Client: What is the most distinctive residue of this site?

Consultant: A phenylalanine on one of the target's helices, against which the nanobody gathers several side chains.

Client: The target is a Mycoplasma NIF system FeS cluster assembly protein with a NifU N-terminal domain: MPRREIFRLFRSNKYLGKGGESSNGVDLIESNGCNDWCNISFSNTGKIENLKFDHRGCLISRASINALLEAISNKTISEAKAILLNYKSMIMGDSYEFLSEELLLFKKIAKYSSRRSCLLVGCNFLIKRLDES

The starting nanobody, our first reference, is: QVQLVESGGGLVQAGGSLRLSCTASGYSISNFLMAWYRQAPGKERELVAAILEIDITDYADSVKGRFTISRDNTKNTVSLQMDSLKPEDTAVYYCNAEALYTRYGSGYEFWGQGTQVTVSS

The predicted pose of the binder on its target:
């Protein structure tokens, strides 16, 4: 398993949308908790394409969003929903089916309960959005 | 606002060991993704090791099995134990802290001044 995959995801700009570049030293660093916000856009031409996100929050939620978008890119809605539900089950400590090696990296972080909500920000947004498609 | 102070560098013979230390002031390291980078002359700065939680770590392939990153939240310190040192490990080593939480997004980082490690053959 490539060791640098999860840490690379903390800093990936691959799917970052407009306004994704932040901050110039006026950052406030708050302890604990994840008050993340995200907005994810895509087109559906039979497969999910043109994924972009805007995000305000922690590196952990950003890493999770990057990995999820990579996993559902070029998938049908049905395939993407299956991936998202299995990922959510893994984070919640429930049984799940096969997930990509990249997504499995987040299982280790999920054991830290204070990080769990950050791991679900993108996943919950996408599940809701795909249900409306 | 966050200051990172490295220590522990120096000159060592190949096969030897060094322990680098990075002490942070201003904020708890528990709010940061902590890392060590290094830069050899004429090369770009490269990631050596990173730590999120005590058991969530990552290493460059070139140092895996030889280097160990660790953290001590009570001393607000991140350490890099470097064993089986090679001349190729000669570089300036930098402590890096990237904030886990910001109001304006990600990508806010702090760097130490660097500490020289020289491994003689």
């Amino acid at each position: 398993m490539p060791r640098r995959e999860i840490f690379r995801l903390f800093r990936s700009n691959k799917y970052l949308g407009k306004g994704g570049e932040s901050s110039n030293g006026v950052d406030l660093i708050e302890s604990n908790g994840c008050n993340d916000w995200c907005n994810i856009s895509f087109s559906n031409t039979g497969k999910i394409e043109n994924l972009k996100f805007d995000h305000r929050g922690c590196l952990i939620s950003r890493a999770s969003i990057n990995a999820l978008l990579e996993a559902i890119s070029n998938k049908t809605i049905s395939e993407a929903k299956a991936i998202l539900l299995n990922y959510k089950s893994m984070i919640m400590g429930d049984s799940y089916e096969f997930l990509s090696e990249e997504l499995l990296l987040f299982k280790k972080i999920a054991k830290y309960s204070s990080r769990r909500s950050c791991l679900l920000v993108g996943c919950n947004f996408l599940i809701k959005r795909l249900d409306e498609s | 606002q966050v200051q990172l102070v490295e220590s522990g560098g120096g000159l060592v013979q190949a096969g030897g060991s060094l322990r680098l230390s990075c002490t942070a002031s201003g904020y708890s390291i528990s709010n940061f993704l902590m890392a060590w980078y290094r830069q050899a002359p004429g090369k770009e700065r490269e990631l050596v090791a990173a730590i999120l939680e005590i058991d969530i770590t990552d290493y460059a392939d070139s140092v895996k099995g030889r280097f160990t990153i660790s953290r001590d939240n009570t001393k607000n310190t991140v350490s890099l134990q470097m064993d089986s040192l090679k001349p190729e490990d000669t570089a300036v080593y930098y402590c890096n802290a990237e904030a886990l939480y910001t109001r304006y997004g990600s990508g806010y980082e702090f760097w130490g001044q660097g500490t020289q490690v020289t491994v003689s053959s």

Consultant: That phenylalanine is the target's Phe7. Numbering is sequential along each chain, not an antibody scheme, and mutations are always in the nanobody. Every structure, and every gain or loss of binding, is computed rather than measured.

Client: Would p.Ala50Phe/p.Asp55Met be expected to raise or lower binding?

Consultant: Lower it sharply, with no reliable pose. In CDR2, Ala50 touches target Phe7, while Asp55 forms a salt bridge with target Lys111 and a hydrogen bond with Tyr112. Crowding or lost charge could be responsible; this design cannot separate them.

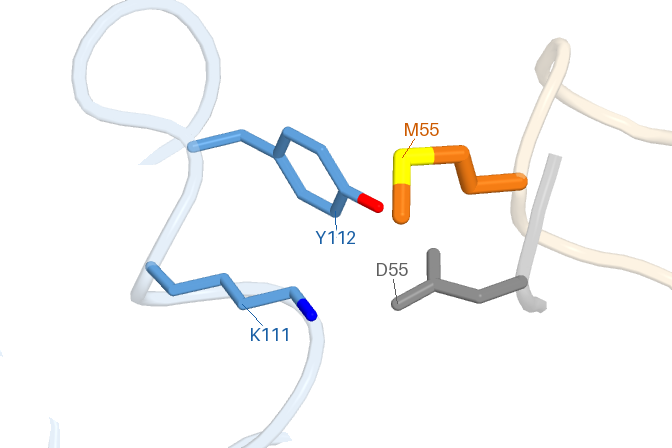
The p.Asp55Met site by target Lys111 and Tyr112, with the old side chain gray, the new orange and target residues blue. The close-ups each come from a single predicted structure, whose polar contacts are dashed; a bond that most other predictions lack is treated as absent in the text.

Client: Is p.Tyr59Trp an improvement?

Consultant: No, it is predicted to be on par. This CDR2 tyrosine hydrogen-bonds through its backbone to target Arg3, whereas tryptophan only grazes Arg4, so that bond seems dispensable.

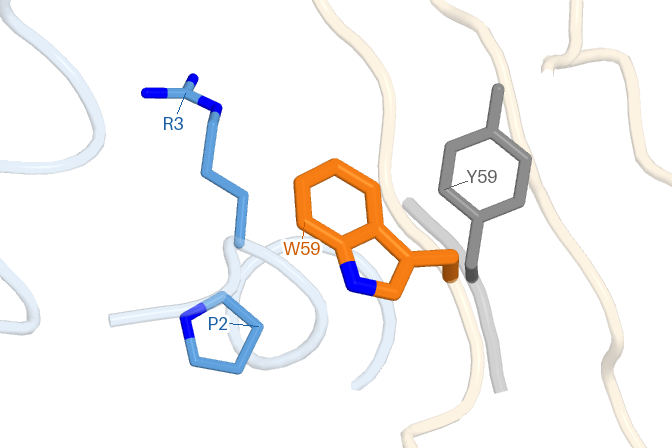
The p.Tyr59Trp site beside target Pro2 and Arg3.

Client: Does p.Leu33Gln bind more tightly?

Consultant: No, far less tightly in the model, which finds no convincing placement. CDR1's Leu33 rests on target Phe7, Phe10 and Leu59, a greasy patch that probably suits a polar amide poorly.

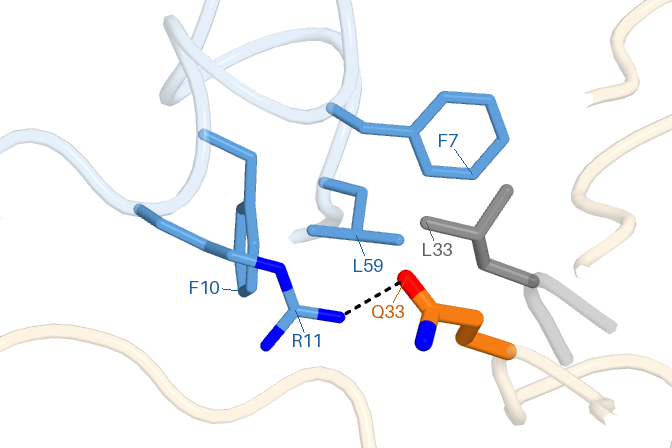
The p.Leu33Gln site with target Phe7, Phe10, Arg11 and Leu59.

Client: Would p.Ile56Phe/p.Glu98Trp lose grip?

Consultant: Yes, its predicted grip loosens greatly, leaving the pose uncertain. CDR2's Ile56 nestles among target Phe7, Lys108, Ile109 and Tyr112; CDR3's Glu98 pairs with target Arg11. Either ring might be too bulky.

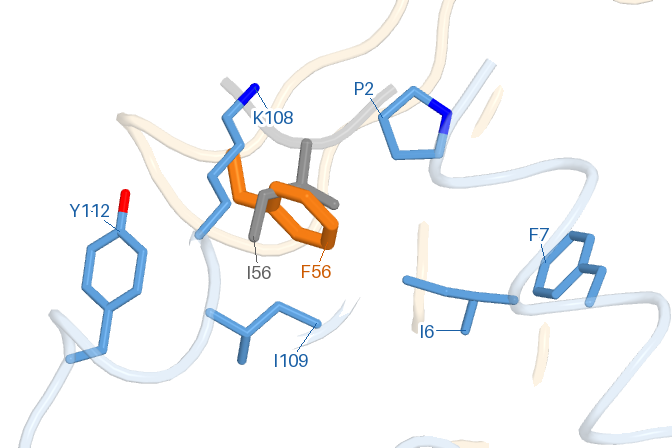
The p.Ile56Phe site among target Phe7, Lys108, Ile109 and Tyr112.

Client: How would p.Asp55Glu change engagement?

Consultant: It weakens predicted engagement, and no dependable pose emerges. The charge survives, so aspartate's shorter reach probably matters for meeting target Lys111 and Tyr112.

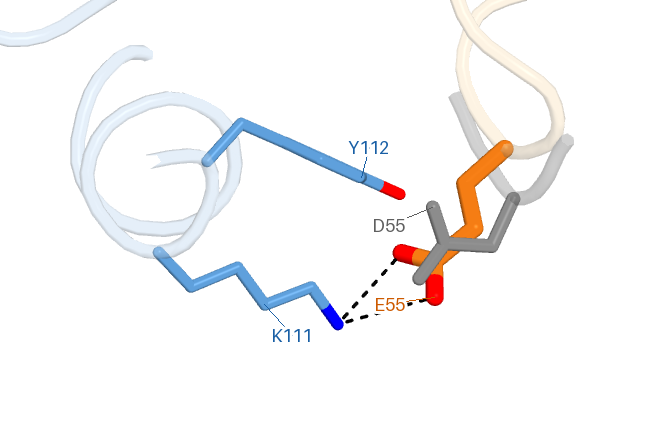
The p.Asp55Glu site facing target Lys111 and Tyr112.

Client: Up, down or flat for p.Glu53Phe?

Consultant: Far down, by prediction, without a settled pose. CDR2's Glu53 lies against target Tyr112 and forms a salt bridge with Arg115, which phenylalanine cannot supply.

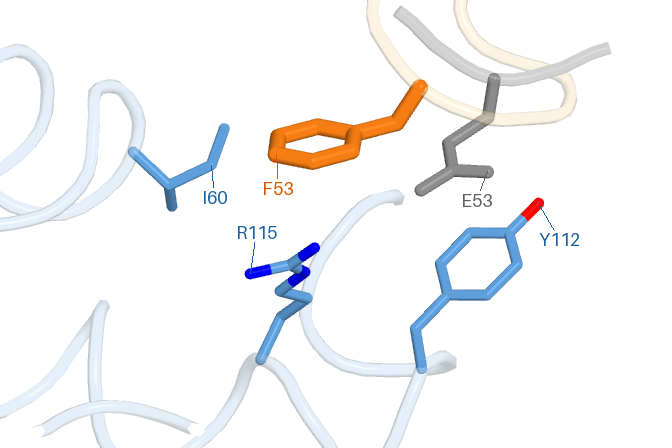
The p.Glu53Phe site near target Ile60, Tyr112 and Arg115.

Client: Would p.Asp58Glu/p.Tyr108Arg raise or lower binding?

Consultant: Raise it, the model suggests, so this design becomes the reference. CDR2's Asp58 touched target Arg3, Arg4 and Phe7. In a shifted pose, Glu58 hydrogen-bonds to the backbone of target Ile6 and Phe7, despite the like charge of nearby Glu5. CDR3's Tyr108 had no steady contact, but arginine there bonds to target Asp27's backbone and leans on Ile29. Neither mutation can take sole credit.

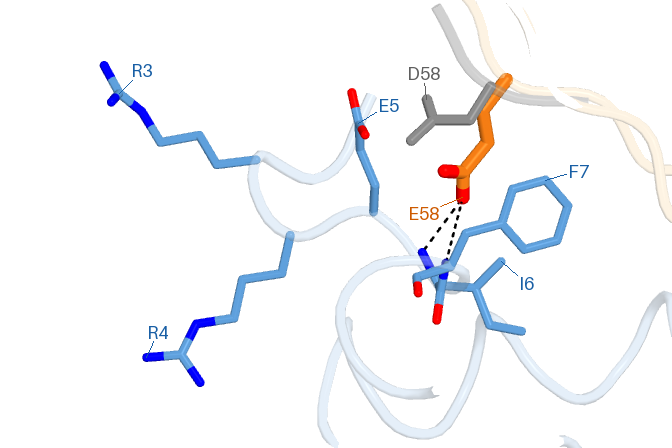
The p.Asp58Glu site alongside target Arg3 through Phe7.

Client: Is p.Glu98Asp an improvement on that reference?

Consultant: No, it is modelled as on par, and Glu98 stays. Aspartate keeps the salt bridge to target Arg11. It leaves target Leu59, and the nanobody's Tyr27, Phe32 and Ala99 leave target Ile29, at no evident cost.

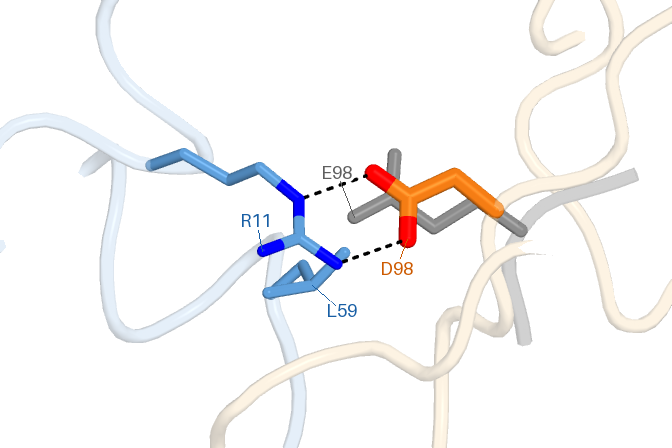
The p.Glu98Asp site with target Arg11 and Leu59.

Client: Does p.Asp55Tyr bind more tightly?

Consultant: No, much less tightly by prediction, with no trustworthy pose. Tyrosine cannot replace the salt bridge to target Lys111, and its bulk may disturb the bond to Tyr112.

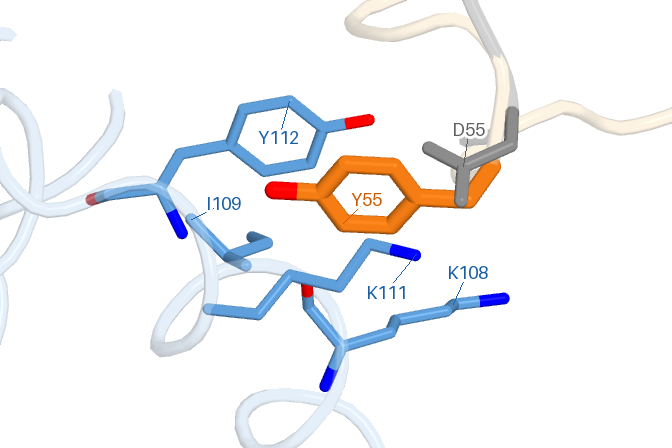
The p.Asp55Tyr variant laid onto the earlier design's pose, near target Lys108, Ile109, Lys111 and Tyr112.

Client: Would p.Ile56Phe alone lose grip?

Consultant: Yes, the computed grip loosens drastically and the placement is unresolved. The niche between target Phe7, Lys108, Ile109 and Tyr112 apparently fits a branched chain better than a ring.

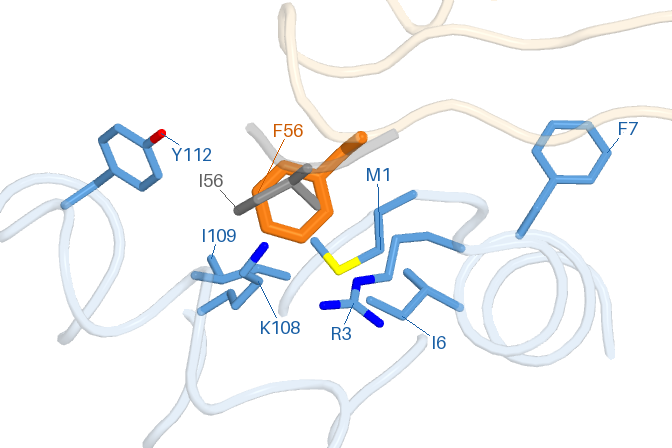
The p.Ile56Phe site with target Ile6, Phe7, Lys108, Ile109 and Tyr112.

Client: How would p.Tyr101Phe change engagement?

Consultant: It weakens it in the model. CDR3's Tyr101 makes a backbone hydrogen bond with target Glu30 and touches Asn32, Gly33, Cys58 and Cys118. Phenylalanine keeps only Cys58 as the pose shifts, and new contacts elsewhere seem not to compensate.

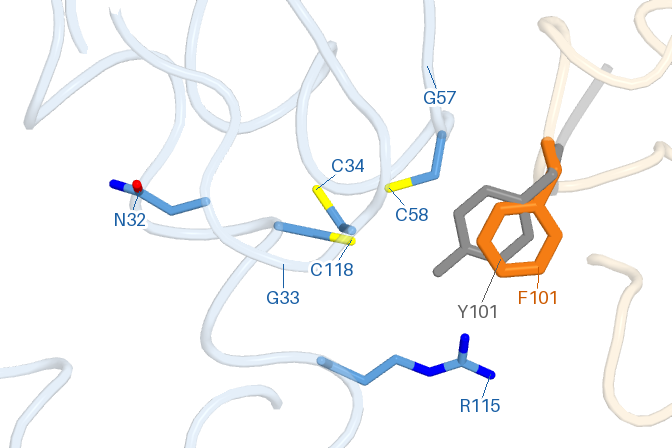
The p.Tyr101Phe site near target Asn32, Gly33, Cys58 and Cys118.

Client: Up, down or flat for p.Glu53Leu/p.Ser106Thr?

Consultant: Steeply down, by prediction, with no credible pose. Leucine forfeits the salt bridge to target Arg115, while threonine's extra methyl might disturb CDR3 Ser106's hydrogen bonds to target Asp27. Their shares are unknown.

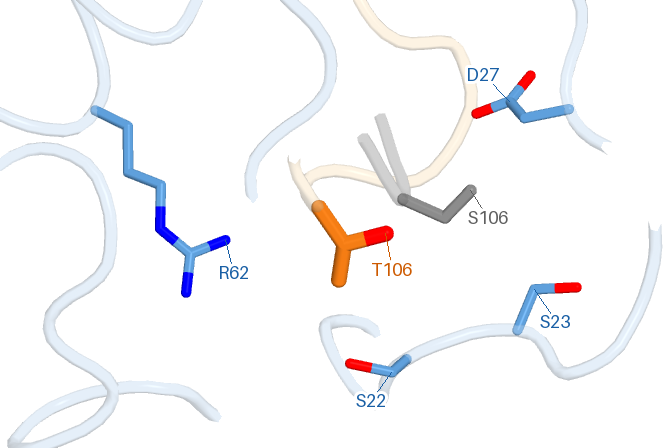
The p.Ser106Thr site laid onto the earlier design's pose, near target Ser22, Ser23, Asp27 and Arg62.

Client: Would p.Phe32His raise or lower binding?

Consultant: Lower it greatly, the model says, and the pose is indeterminate. CDR1's Phe32 touches target Ile29, which may suit polar histidine less. Yet that contact vanished harmlessly with p.Glu98Asp, so it hardly explains the drop.

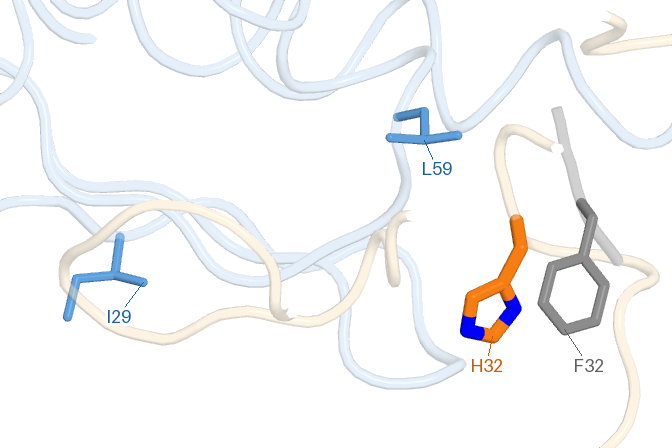
The p.Phe32His site beside target Ile29 and Leu59.

Client: Is p.Glu98Leu an improvement?

Consultant: Yes, a predicted improvement, and it joins the reference. Leucine gives up the salt bridge but packs against target Arg11 and Leu59, while the nanobody's Leu100 gains target Phe10 and Ile60. Better hydrophobic packing plausibly outweighs the lost charge.

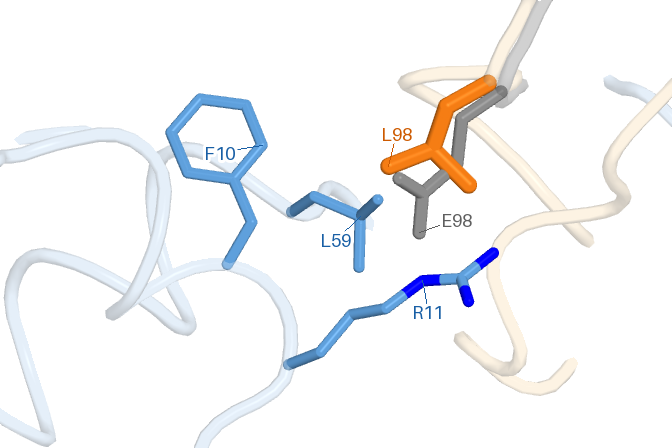
The p.Glu98Leu site with target Phe10, Arg11 and Leu59.

Client: On this reference, does p.Tyr101Phe bind more tightly?

Consultant: No, about as tightly in the model, so tyrosine stays. Hydrogen bonds to target Glu30 and Arg115 disappear, leaving the Cys58 contact. As the pose shifts, the nanobody's Ser106 bonds to target Gly57 and its Glu109 packs against target Arg11, perhaps compensating. The same mutation can fare differently in another background.

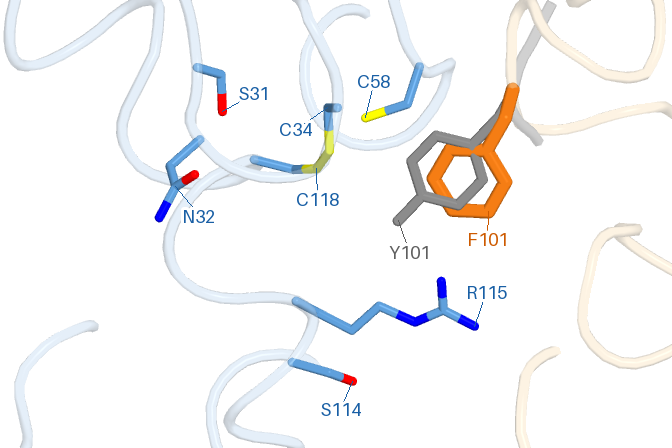
The p.Tyr101Phe site near target Asn32, Cys58, Arg115 and Cys118.

Client: Would p.Glu53Phe lose grip in this background?

Consultant: Yes, its predicted grip loosens. The ring lies against target Tyr112 and Arg115, but the salt bridge goes, as does the backbone bond from the nanobody's Ser30 to that arginine. Packing seems a poor substitute for charge here.

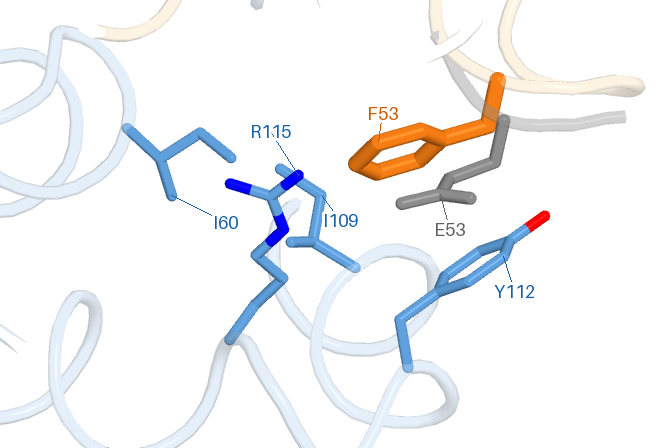
The p.Glu53Phe site with target Ile60, Ile109, Tyr112 and Arg115.

Client: How would p.Glu109Ala change engagement?

Consultant: It weakens computed engagement. CDR3's Glu109 forms a salt bridge with target Arg11, whereas alanine makes no lasting contact. With leucine at nanobody position 98, that arginine probably depends on Glu109 for a counter-charge.

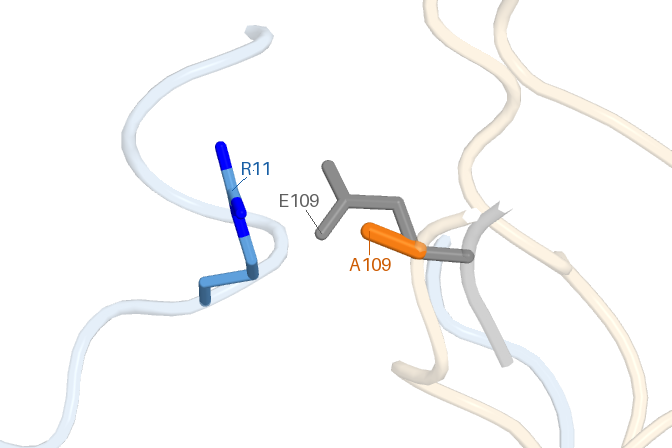
The p.Glu109Ala site facing target Arg11.

Client: Which design comes out best?

Consultant: The one carrying p.Asp58Glu/p.Glu98Leu/p.Tyr108Arg: QVQLVESGGGLVQAGGSLRLSCTASGYSISNFLMAWYRQAPGKERELVAAILEIDITEYADSVKGRFTISRDNTKNTVSLQMDSLKPEDTAVYYCNALALYTRYGSGREFWGQGTQVTVSS

It is predicted to bind far better than the start, though confidence in its interface is only moderate.

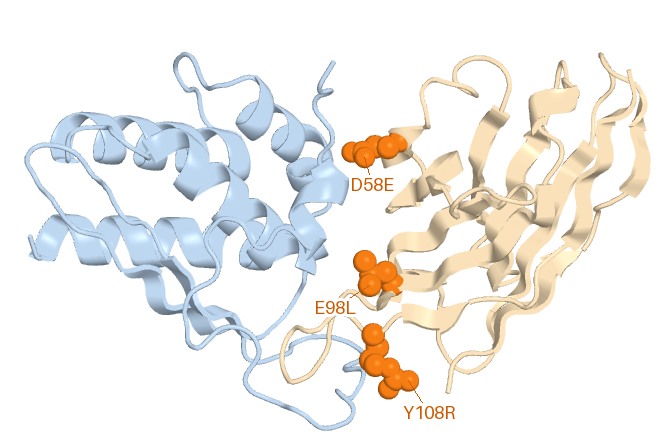
The final complex, target pale blue and nanobody pale orange, with side chains that differ from the start as orange spheres.

Client: So what does this target want from a binder?

Consultant: The predictions favor aliphatic side chains on its hydrophobic patch: the nanobody's Leu33 on target Phe7 and Phe10, its Ile56 between target Phe7 and Ile109, and its Leu98 and Leu100 around target Leu59. Around that, they favor acids facing basic residues, with the nanobody's Glu53, Asp55 and Glu109 meeting target Arg115, Lys111 and Arg11 respectively. The nanobody's Glu58 and Arg108, favored as a pair, hydrogen-bond to target backbone.

On the nanobody, they argue against glutamine at 33, histidine at 32, phenylalanine at 56, longer side chains at 55, and removing the charge at 53 or 109. Position 59 appears to tolerate tryptophan, while Tyr101 is the safer choice because its value depends on the background.